# Reshaping a minibinder for DBL-1

The surface this binder covers on DBL-1, a protein from Caenorhabditis elegans, is a stretch of β-strands with a loop beside it. Hydrophobic side chains make up much of the site, with charged ones among and around them.

Target sequence: RKNRKKGRKHHNTEAESNLCRRTDFYVDFDDLNWQDWIMAPKGYDAYQCQGSCPNPMPAQLNATNHAIIQSLLHSLRPDEVPPPCCVPTETSPLSILYMDVDKVIVIREYADMRVESCGCR

Starting binder, 65 residues long: QEYRFNPKGRLDAYFSPGERKELYNIFKKHPEILDVLIEYYDERKDDPDYREVLEDLLEMKREIQ

In silico complex, binder last:
């Protein structure tokens, strides 16, 4: 129920609190119906990226030059150019214990399963 | 990287010393994986071949501590 029309130009706490960031996201493999073949873990902290990539681009978002330019153009022509996206910039793997179709038990490391950091790209 | 377990027989029949060291490191980092493996084989320990794997897993757990 946040009122977007505040009518006040400000050193924007709303924009700062809503900046691109990593937030909690737990994946429960039961919710995916993968529990029949995944033996461990039952779930894991995958994390996710949420928030805005505003203009001017705050330094802590470590945006690419492409994203900085896109953010500037979005501020000039918001109906034509979208803002940059808040996306993972670093990921890490997850080791999974599972049973394959031949009933062989496998431990395998899957890349890019967990978000470590987020940025504007 | 993947490690495949035959449901029967000793772990050193499937893994080189280097692979076994990597497996120990995985179990140290993710003790829940080792515990689930132990539970799986413990439930099936009436079969001597599964019991053999269980004993190997329990030894690895003791060594990790």

The binder's first strand runs alongside a target strand, making backbone hydrogen bonds with target Ile105 and Ile107. Its first helix meets that same Ile107, while its second lies across target Met39, Leu97 and their neighbours.

All structures and changes in binding described here come from computation, and none has been checked by experiment. Each mutant is made from, and compared with, the current lead, which at first is the starting binder. Substitutions always refer to the binder.

## Arg4Tyr

Would you say Arg4Tyr pushes affinity up or down? Neither, according to the prediction. Arg4, in the binder's first strand, forms a salt bridge with target Asp100 and rests against target Val104 and Val106. Tyrosine gives up the bridge but still covers both valines, which suggests the charge is dispensable. The substitution is not kept.

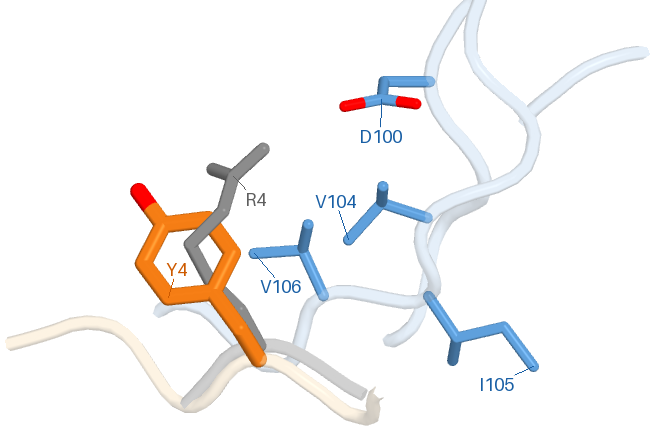
Arg4Tyr beside target Asp100, Val104 and Val106, with the old side chain gray, the new one orange and target residues blue. The close-ups each come from a single predicted structure, whose polar contacts are dashed; only those that persist from model to model count as bonds in the text.

## Leu37Ile and Tyr40Ile

Do Leu37Ile and Tyr40Ile strengthen or weaken the complex? They are predicted to do neither. In the binder's second helix, residue 37 keeps target Leu97 and trades Ile105 for Ile107. Residue 40 keeps target Met39 and Ile105 but no longer reaches Met99. These hydrophobic replacements seem to cover the patch adequately, and the current lead stays.

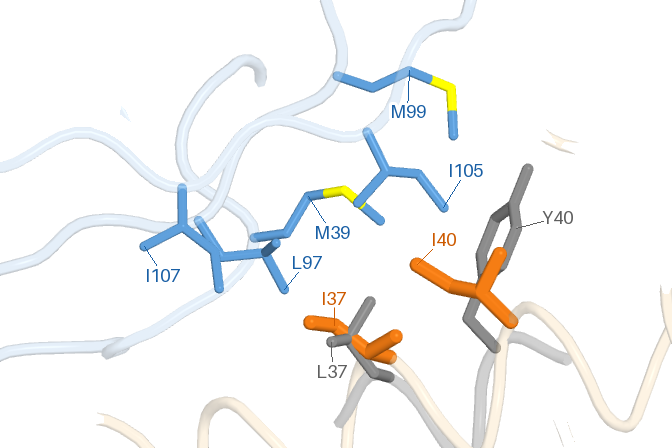
Tyr40Ile and Leu37Ile with target Met39, Leu97, Met99, Ile105 and Ile107.

## Ile33Lys

Is binding impaired by Ile33Lys? Probably, the prediction says, so it is dropped. Ile33, in the binder's second helix, touches target Ser95, Leu97 and Ile107. Lysine adds a hydrogen bond to the Ser95 backbone and contact with target Ile96, but leaves Ile107. Those gains may not repay the cost of placing a charge against hydrophobic residues.

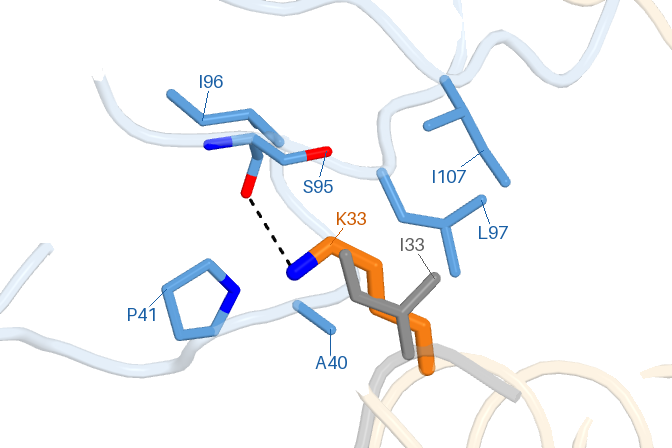
Ile33Lys with target Ser95, Ile96, Leu97 and Ile107.

## Gln1Gly and Leu37Ile

What would you predict for target engagement with Gln1Gly and Leu37Ile? Probably no change is the computed answer. The binder's first residue still hydrogen-bonds to target Glu109, a backbone interaction that needs no side chain. Binder Ile37 again shifts from target Ile105 to Ile107. Neither substitution is carried forward.

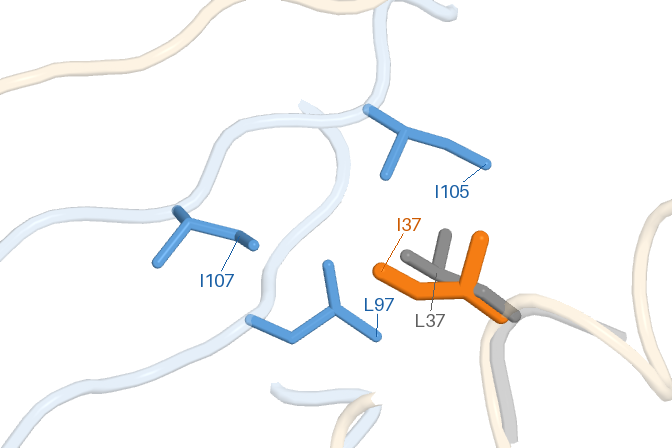
Leu37Ile with target Leu97, Ile105 and Ile107.

## Glu2Tyr and Leu37Tyr

What happens when the binder carries Glu2Tyr and Leu37Tyr? Predicted binding deteriorates sharply, and both are discarded. In the current lead, strand residue Glu2 lies against target Val106 and Arg108, and Leu37 against target Leu97 and Ile105. The mutant cannot be placed reliably on the target. A bulky ring at 37 might crowd the interface, but either substitution could be responsible.

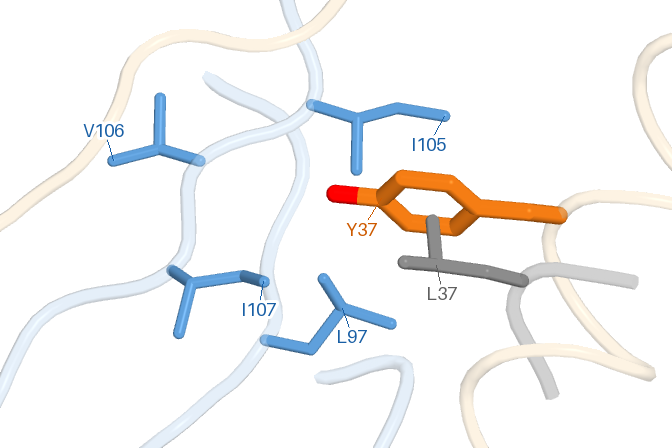
Leu37Tyr with target Leu97, Ile105, Val106 and Ile107.

## Arg4Thr

Is it true that Arg4Thr would leave binding unaffected? No, binding is expected to drop, so arginine stays. The modelled arrangement is too uncertain to show what becomes of the contacts with target Asp100, Val104 and Val106. Since tyrosine is tolerated without a salt bridge, threonine's shorter reach is a likelier cause than its lack of charge.

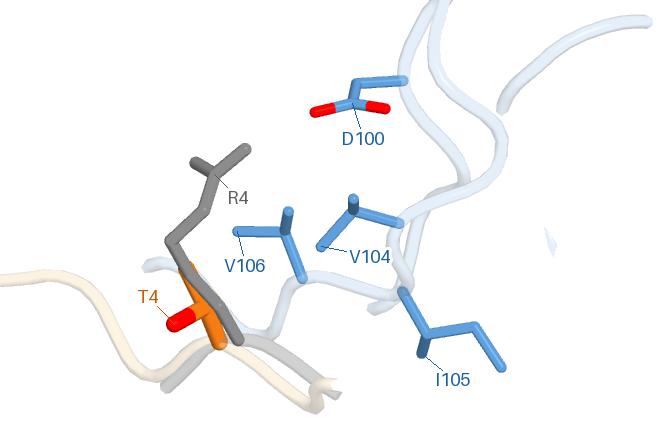
Arg4Thr with target Asp100, Val104 and Val106.

## His30Asn, Ile33Leu and Glu43Lys

In your view, do His30Asn, Ile33Leu and Glu43Lys move affinity up or down? Up, by a large predicted margin, and this mutant becomes the current lead.

Binder loop residue 30 only grazes target Ser95 before and after, and residue 43, in the second helix, has no lasting target contact in either form. Residue 33 keeps target Ser95 but moves from Leu97 and Ile107 toward Ala40, while binder Glu32 comes to rest on target Pro41. With the substitutions arriving together, this result cannot apportion the credit.

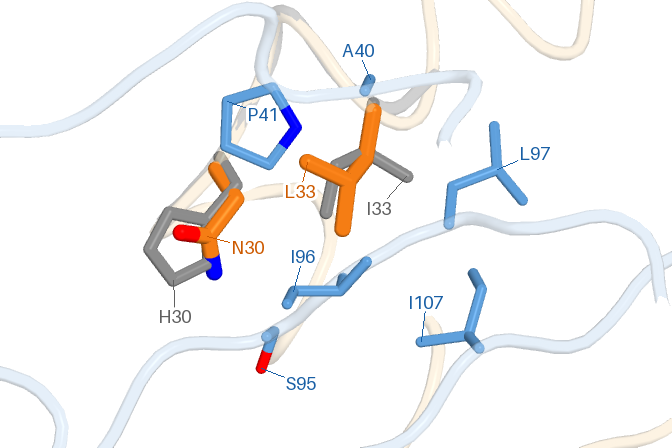
Ile33Leu and His30Asn with target Ala40, Pro41, Ser95, Leu97 and Ile107.

## Arg4His and Leu37Asp

Is the complex stronger or weaker with Arg4His and Leu37Asp? Far weaker in the prediction, so neither is retained. No dependable structure emerges. Aspartate would put a negative charge where leucine meets target Leu97 and Ile105, a plausible penalty, though losing arginine's contacts with target Asp100, Val104 and Val106 may contribute too.

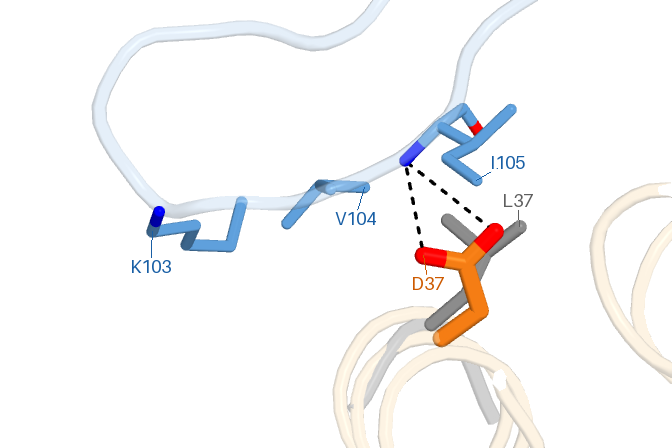
Leu37Asp with target Lys103, Val104 and Ile105, the old binder laid onto the new pose.

## Phe27Met

Does Phe27Met impair binding? Yes, modelled binding suffers, and phenylalanine stays. Both side chains reach target Ile107 from the binder's first helix. However, binder Ile26 loses that isoleucine and binder Glu32 loses target Pro41, even as binder Pro7 gains target Lys103 and Val104. The rigid ring may hold the surrounding packing in place better than flexible methionine does.

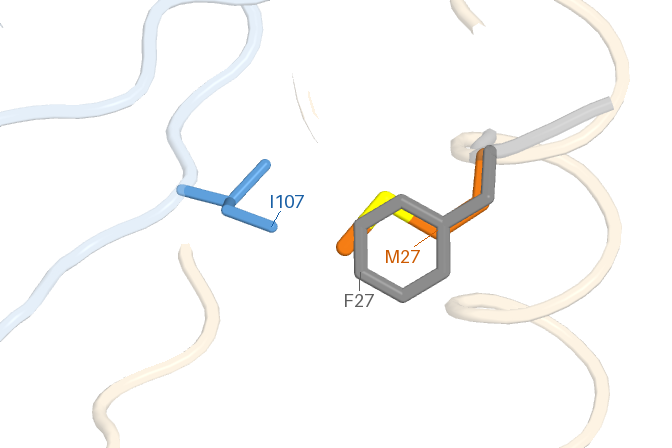
Phe27Met beside target Ile107.

## Glu2Phe and Val36Met

Can you predict how Glu2Phe and Val36Met affect engagement? Weaker engagement is expected, and the pair is set aside. Binder residue 2 still touches target Val106 and Arg108, and residue 36, in the second helix, still touches target Met39, Ala40 and Leu97. Elsewhere, binder Pro7 gains target Ile105, but binder Phe5 and Ile26 both lose target Ile107, perhaps a sign of a poorer fit.

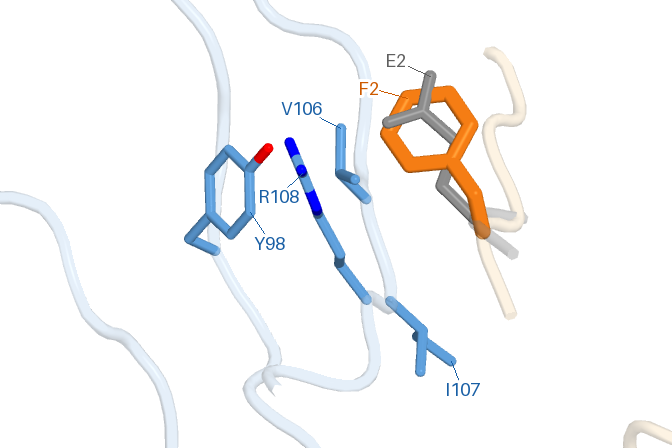
Glu2Phe with target Tyr98, Val106, Ile107 and Arg108.

## Glu2Phe

What becomes of binding with Glu2Phe alone? It is predicted to deteriorate, so Glu2 remains. The ring keeps glutamate's neighbours, target Val106 and Arg108, while binder Arg4 slips off Val106. An acidic side chain may suit the positive Arg108 better than a bulky aromatic one. This substitution is enough to do harm, leaving the effect of Val36Met unresolved.

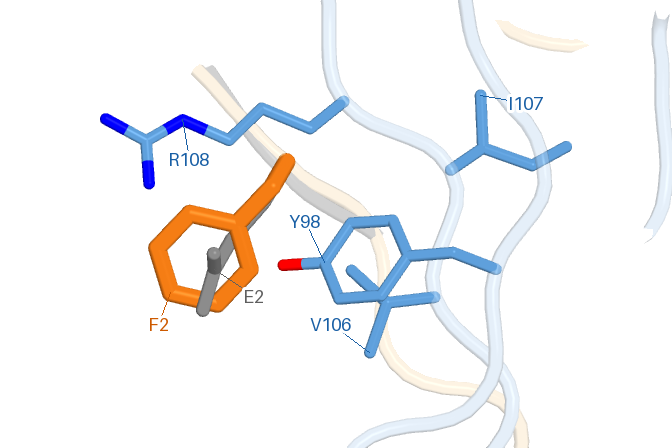
Glu2Phe near target Val106 and Arg108.

## Asp12Gly and Arg62Lys

Would Asp12Gly and Arg62Lys leave binding unaffected? Yes, computed binding is essentially the same. Neither binder position, 12 in a loop or 62 in the third helix, holds a steady contact with the target before or after. Binder Glu2 gains a salt bridge to target Arg108 and binder Glu32 loses target Pro41. The current lead is unchanged.

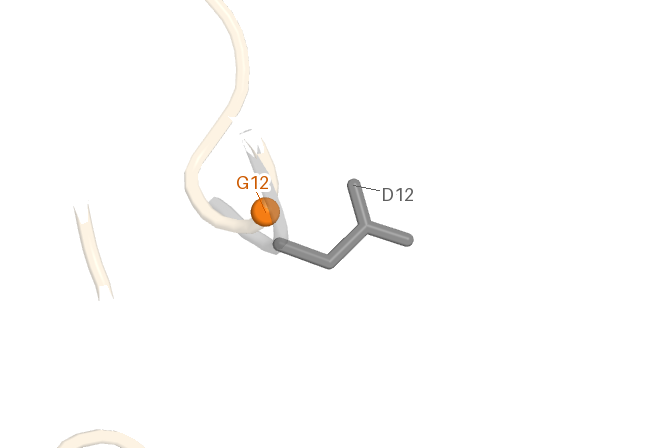
Asp12Gly, with no target residue close enough to draw.

## Lys43Glu and Pro48Glu

Which way do you think Lys43Glu and Pro48Glu push affinity? Slightly down, as predicted here, so neither is adopted. These positions, in the binder's second and third helices, make no persistent target contact in either version. Binder Glu2 even gains a salt bridge to target Arg108, so the contacts do not explain the decline.

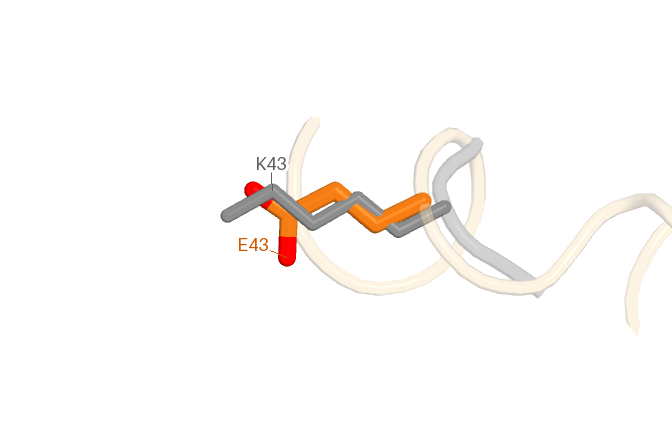
Lys43Glu, with no target residue near enough to show.

## Gln1Glu and Phe5Trp

Do Gln1Glu and Phe5Trp strengthen or weaken the complex? They strengthen it slightly in the prediction, and both enter the current lead. Where binder Gln1 only brushes the target, Glu1 makes a backbone hydrogen bond with target Glu109. In the binder's strand, Trp5 preserves phenylalanine's backbone bond to target Ile105 and its packing against Ile105 and Ile107. Binder Pro7 also settles against Ile105. A broader ring or a better seated strand end could account for the gain.

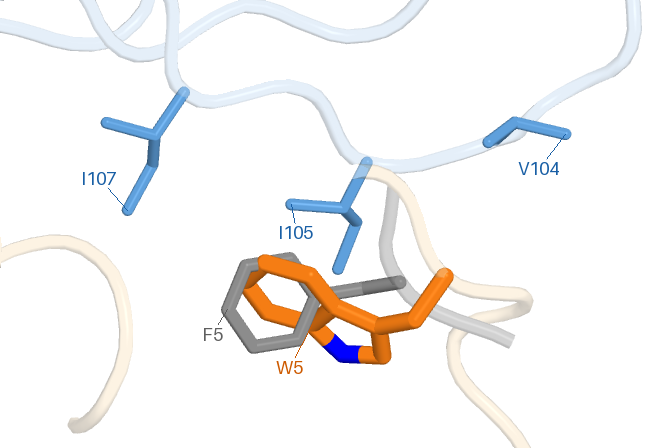
Phe5Trp with target Val104, Ile105 and Ile107.

## Leu33Ile

Is binding impaired by Leu33Ile? No, it is predicted to be slightly enhanced, and this mutant becomes the current lead. Binder Leu33, by now touching target Ala40, Ser95 and Leu97, gives way to an isoleucine that trades Ala40 for target Ile107. Its branching seems to fit the strands a little better. This return to the starting residue suggests that the earlier large gain owes more to His30Asn, Glu43Lys or both.

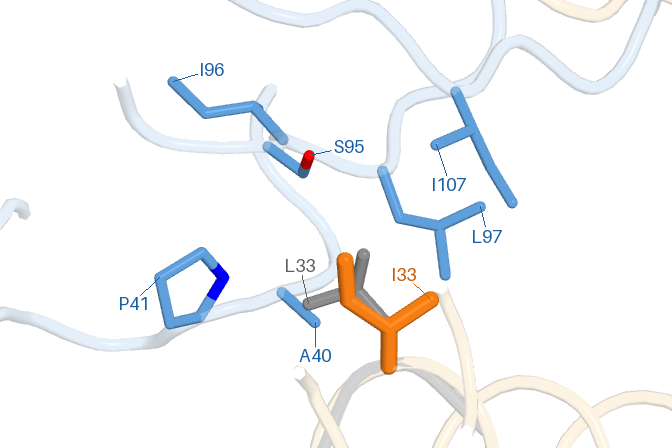
Leu33Ile with target Ala40, Ser95, Leu97 and Ile107.

## Asn30His

What consequence would you predict for Asn30His? Modelled engagement weakens, so asparagine stays. Either residue only skims target Ser95, but with histidine, binder Glu32 loses its contact with target Pro41 and its hydrogen bond to the backbone of target Lys42. Asparagine often stabilizes the start of a helix, and here it may help indirectly by positioning Glu32.

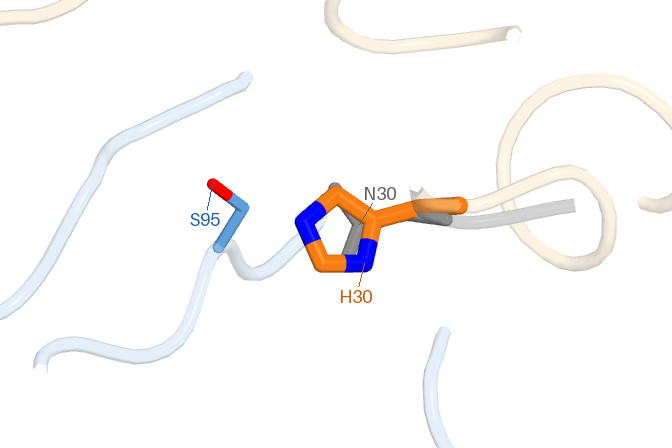
Asn30His beside target Ser95.

## Glu32Leu

How does binding fare when the binder carries Glu32Leu? It is expected to worsen, and the substitution is rejected. From the second helix, leucine still touches target Pro41, but its side chain cannot hydrogen-bond to the backbone of target Lys42. Binder Ile33 also loses target Ile107, although binder Glu2 gains a salt bridge to target Arg108. The target's loop appears to favor a polar partner here.

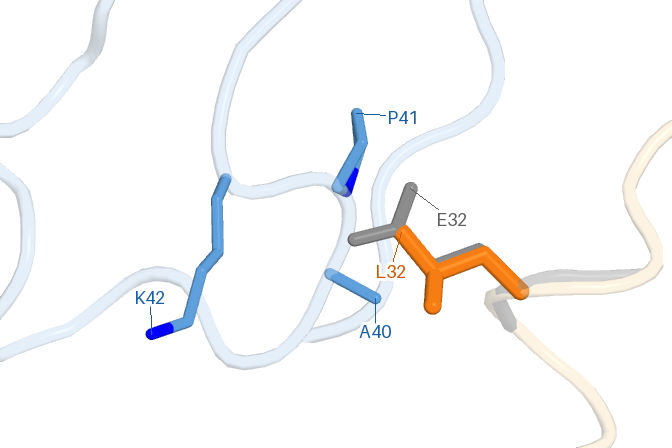
Glu32Leu with target Ala40, Pro41 and Lys42.

## Arg4Ile, Pro7Phe and Glu32Leu

Is it true that Arg4Ile, Pro7Phe and Glu32Leu make no difference? No, predicted binding falls steeply, and none is kept. Binder residue 4 loses its bridge to target Asp100 and now lies against target Val106 and Arg108, while Leu32 again forfeits the bond to target Lys42.

Binder loop residue 7, which as proline leans on target Ile105, takes over Trp5's backbone bond to that residue. Binder Glu1 and Tyr3 lose theirs to target Glu109 and Ile107. The strand appears to have slid out of register, though no single substitution can be blamed.

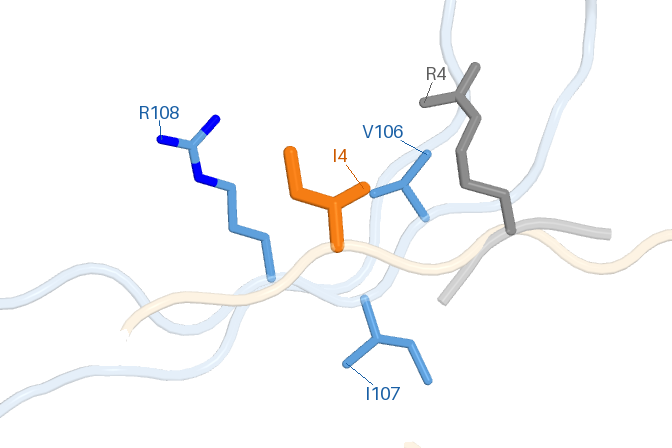
Arg4Ile with target Val106, Ile107 and Arg108, the old binder laid onto the new pose.

## What the target asks of a binder

The best design overall carries Gln1Glu, Phe5Trp, His30Asn and Glu43Lys. It is predicted to bind far better than the starting binder, with a confidently modelled interface.

Final sequence: EEYRWNPKGRLDAYFSPGERKELYNIFKKNPEILDVLIEYYDKRKDDPDYREVLEDLLEMKREIQ

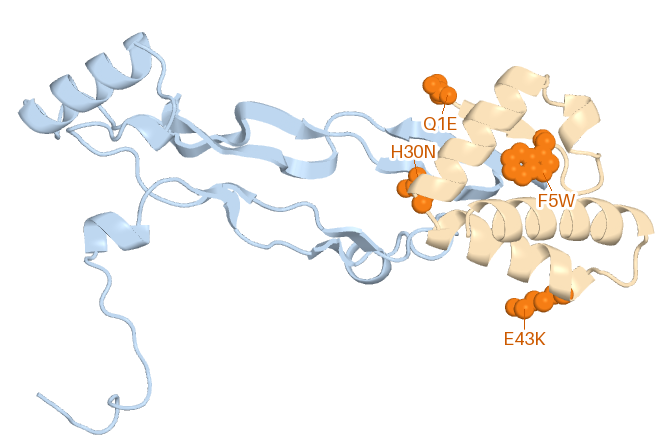
The final complex, with the target pale blue, the binder pale orange and side chains that differ from the start as orange spheres.

The predictions favor a strand held in register, with binder residues 1, 3 and 5 bonded to the backbone of target Glu109, Ile107 and Ile105. Along it, they favor glutamate at 2 beside target Arg108, a long side chain such as arginine or tyrosine at 4, and an aromatic ring at 5.

Over target Met39, Leu97, Ile105 and Ile107, they favor hydrophobic cover from binder Phe27, Ile33, Val36, Leu37, Tyr40 and Tyr41, with isoleucine tolerated at 37 and 40. At the target's loop, they prefer binder Glu32 for its hydrogen bond, apparently supported by Asn30. Binder Lys43 accompanies the largest gain but is never tested alone.

The predictions argue against phenylalanine at 2, threonine at 4, methionine at 27, histidine at 30, leucine at 32 and probably lysine at 33. Aspartate and tyrosine at 37 also look risky, although each appears only alongside another substitution.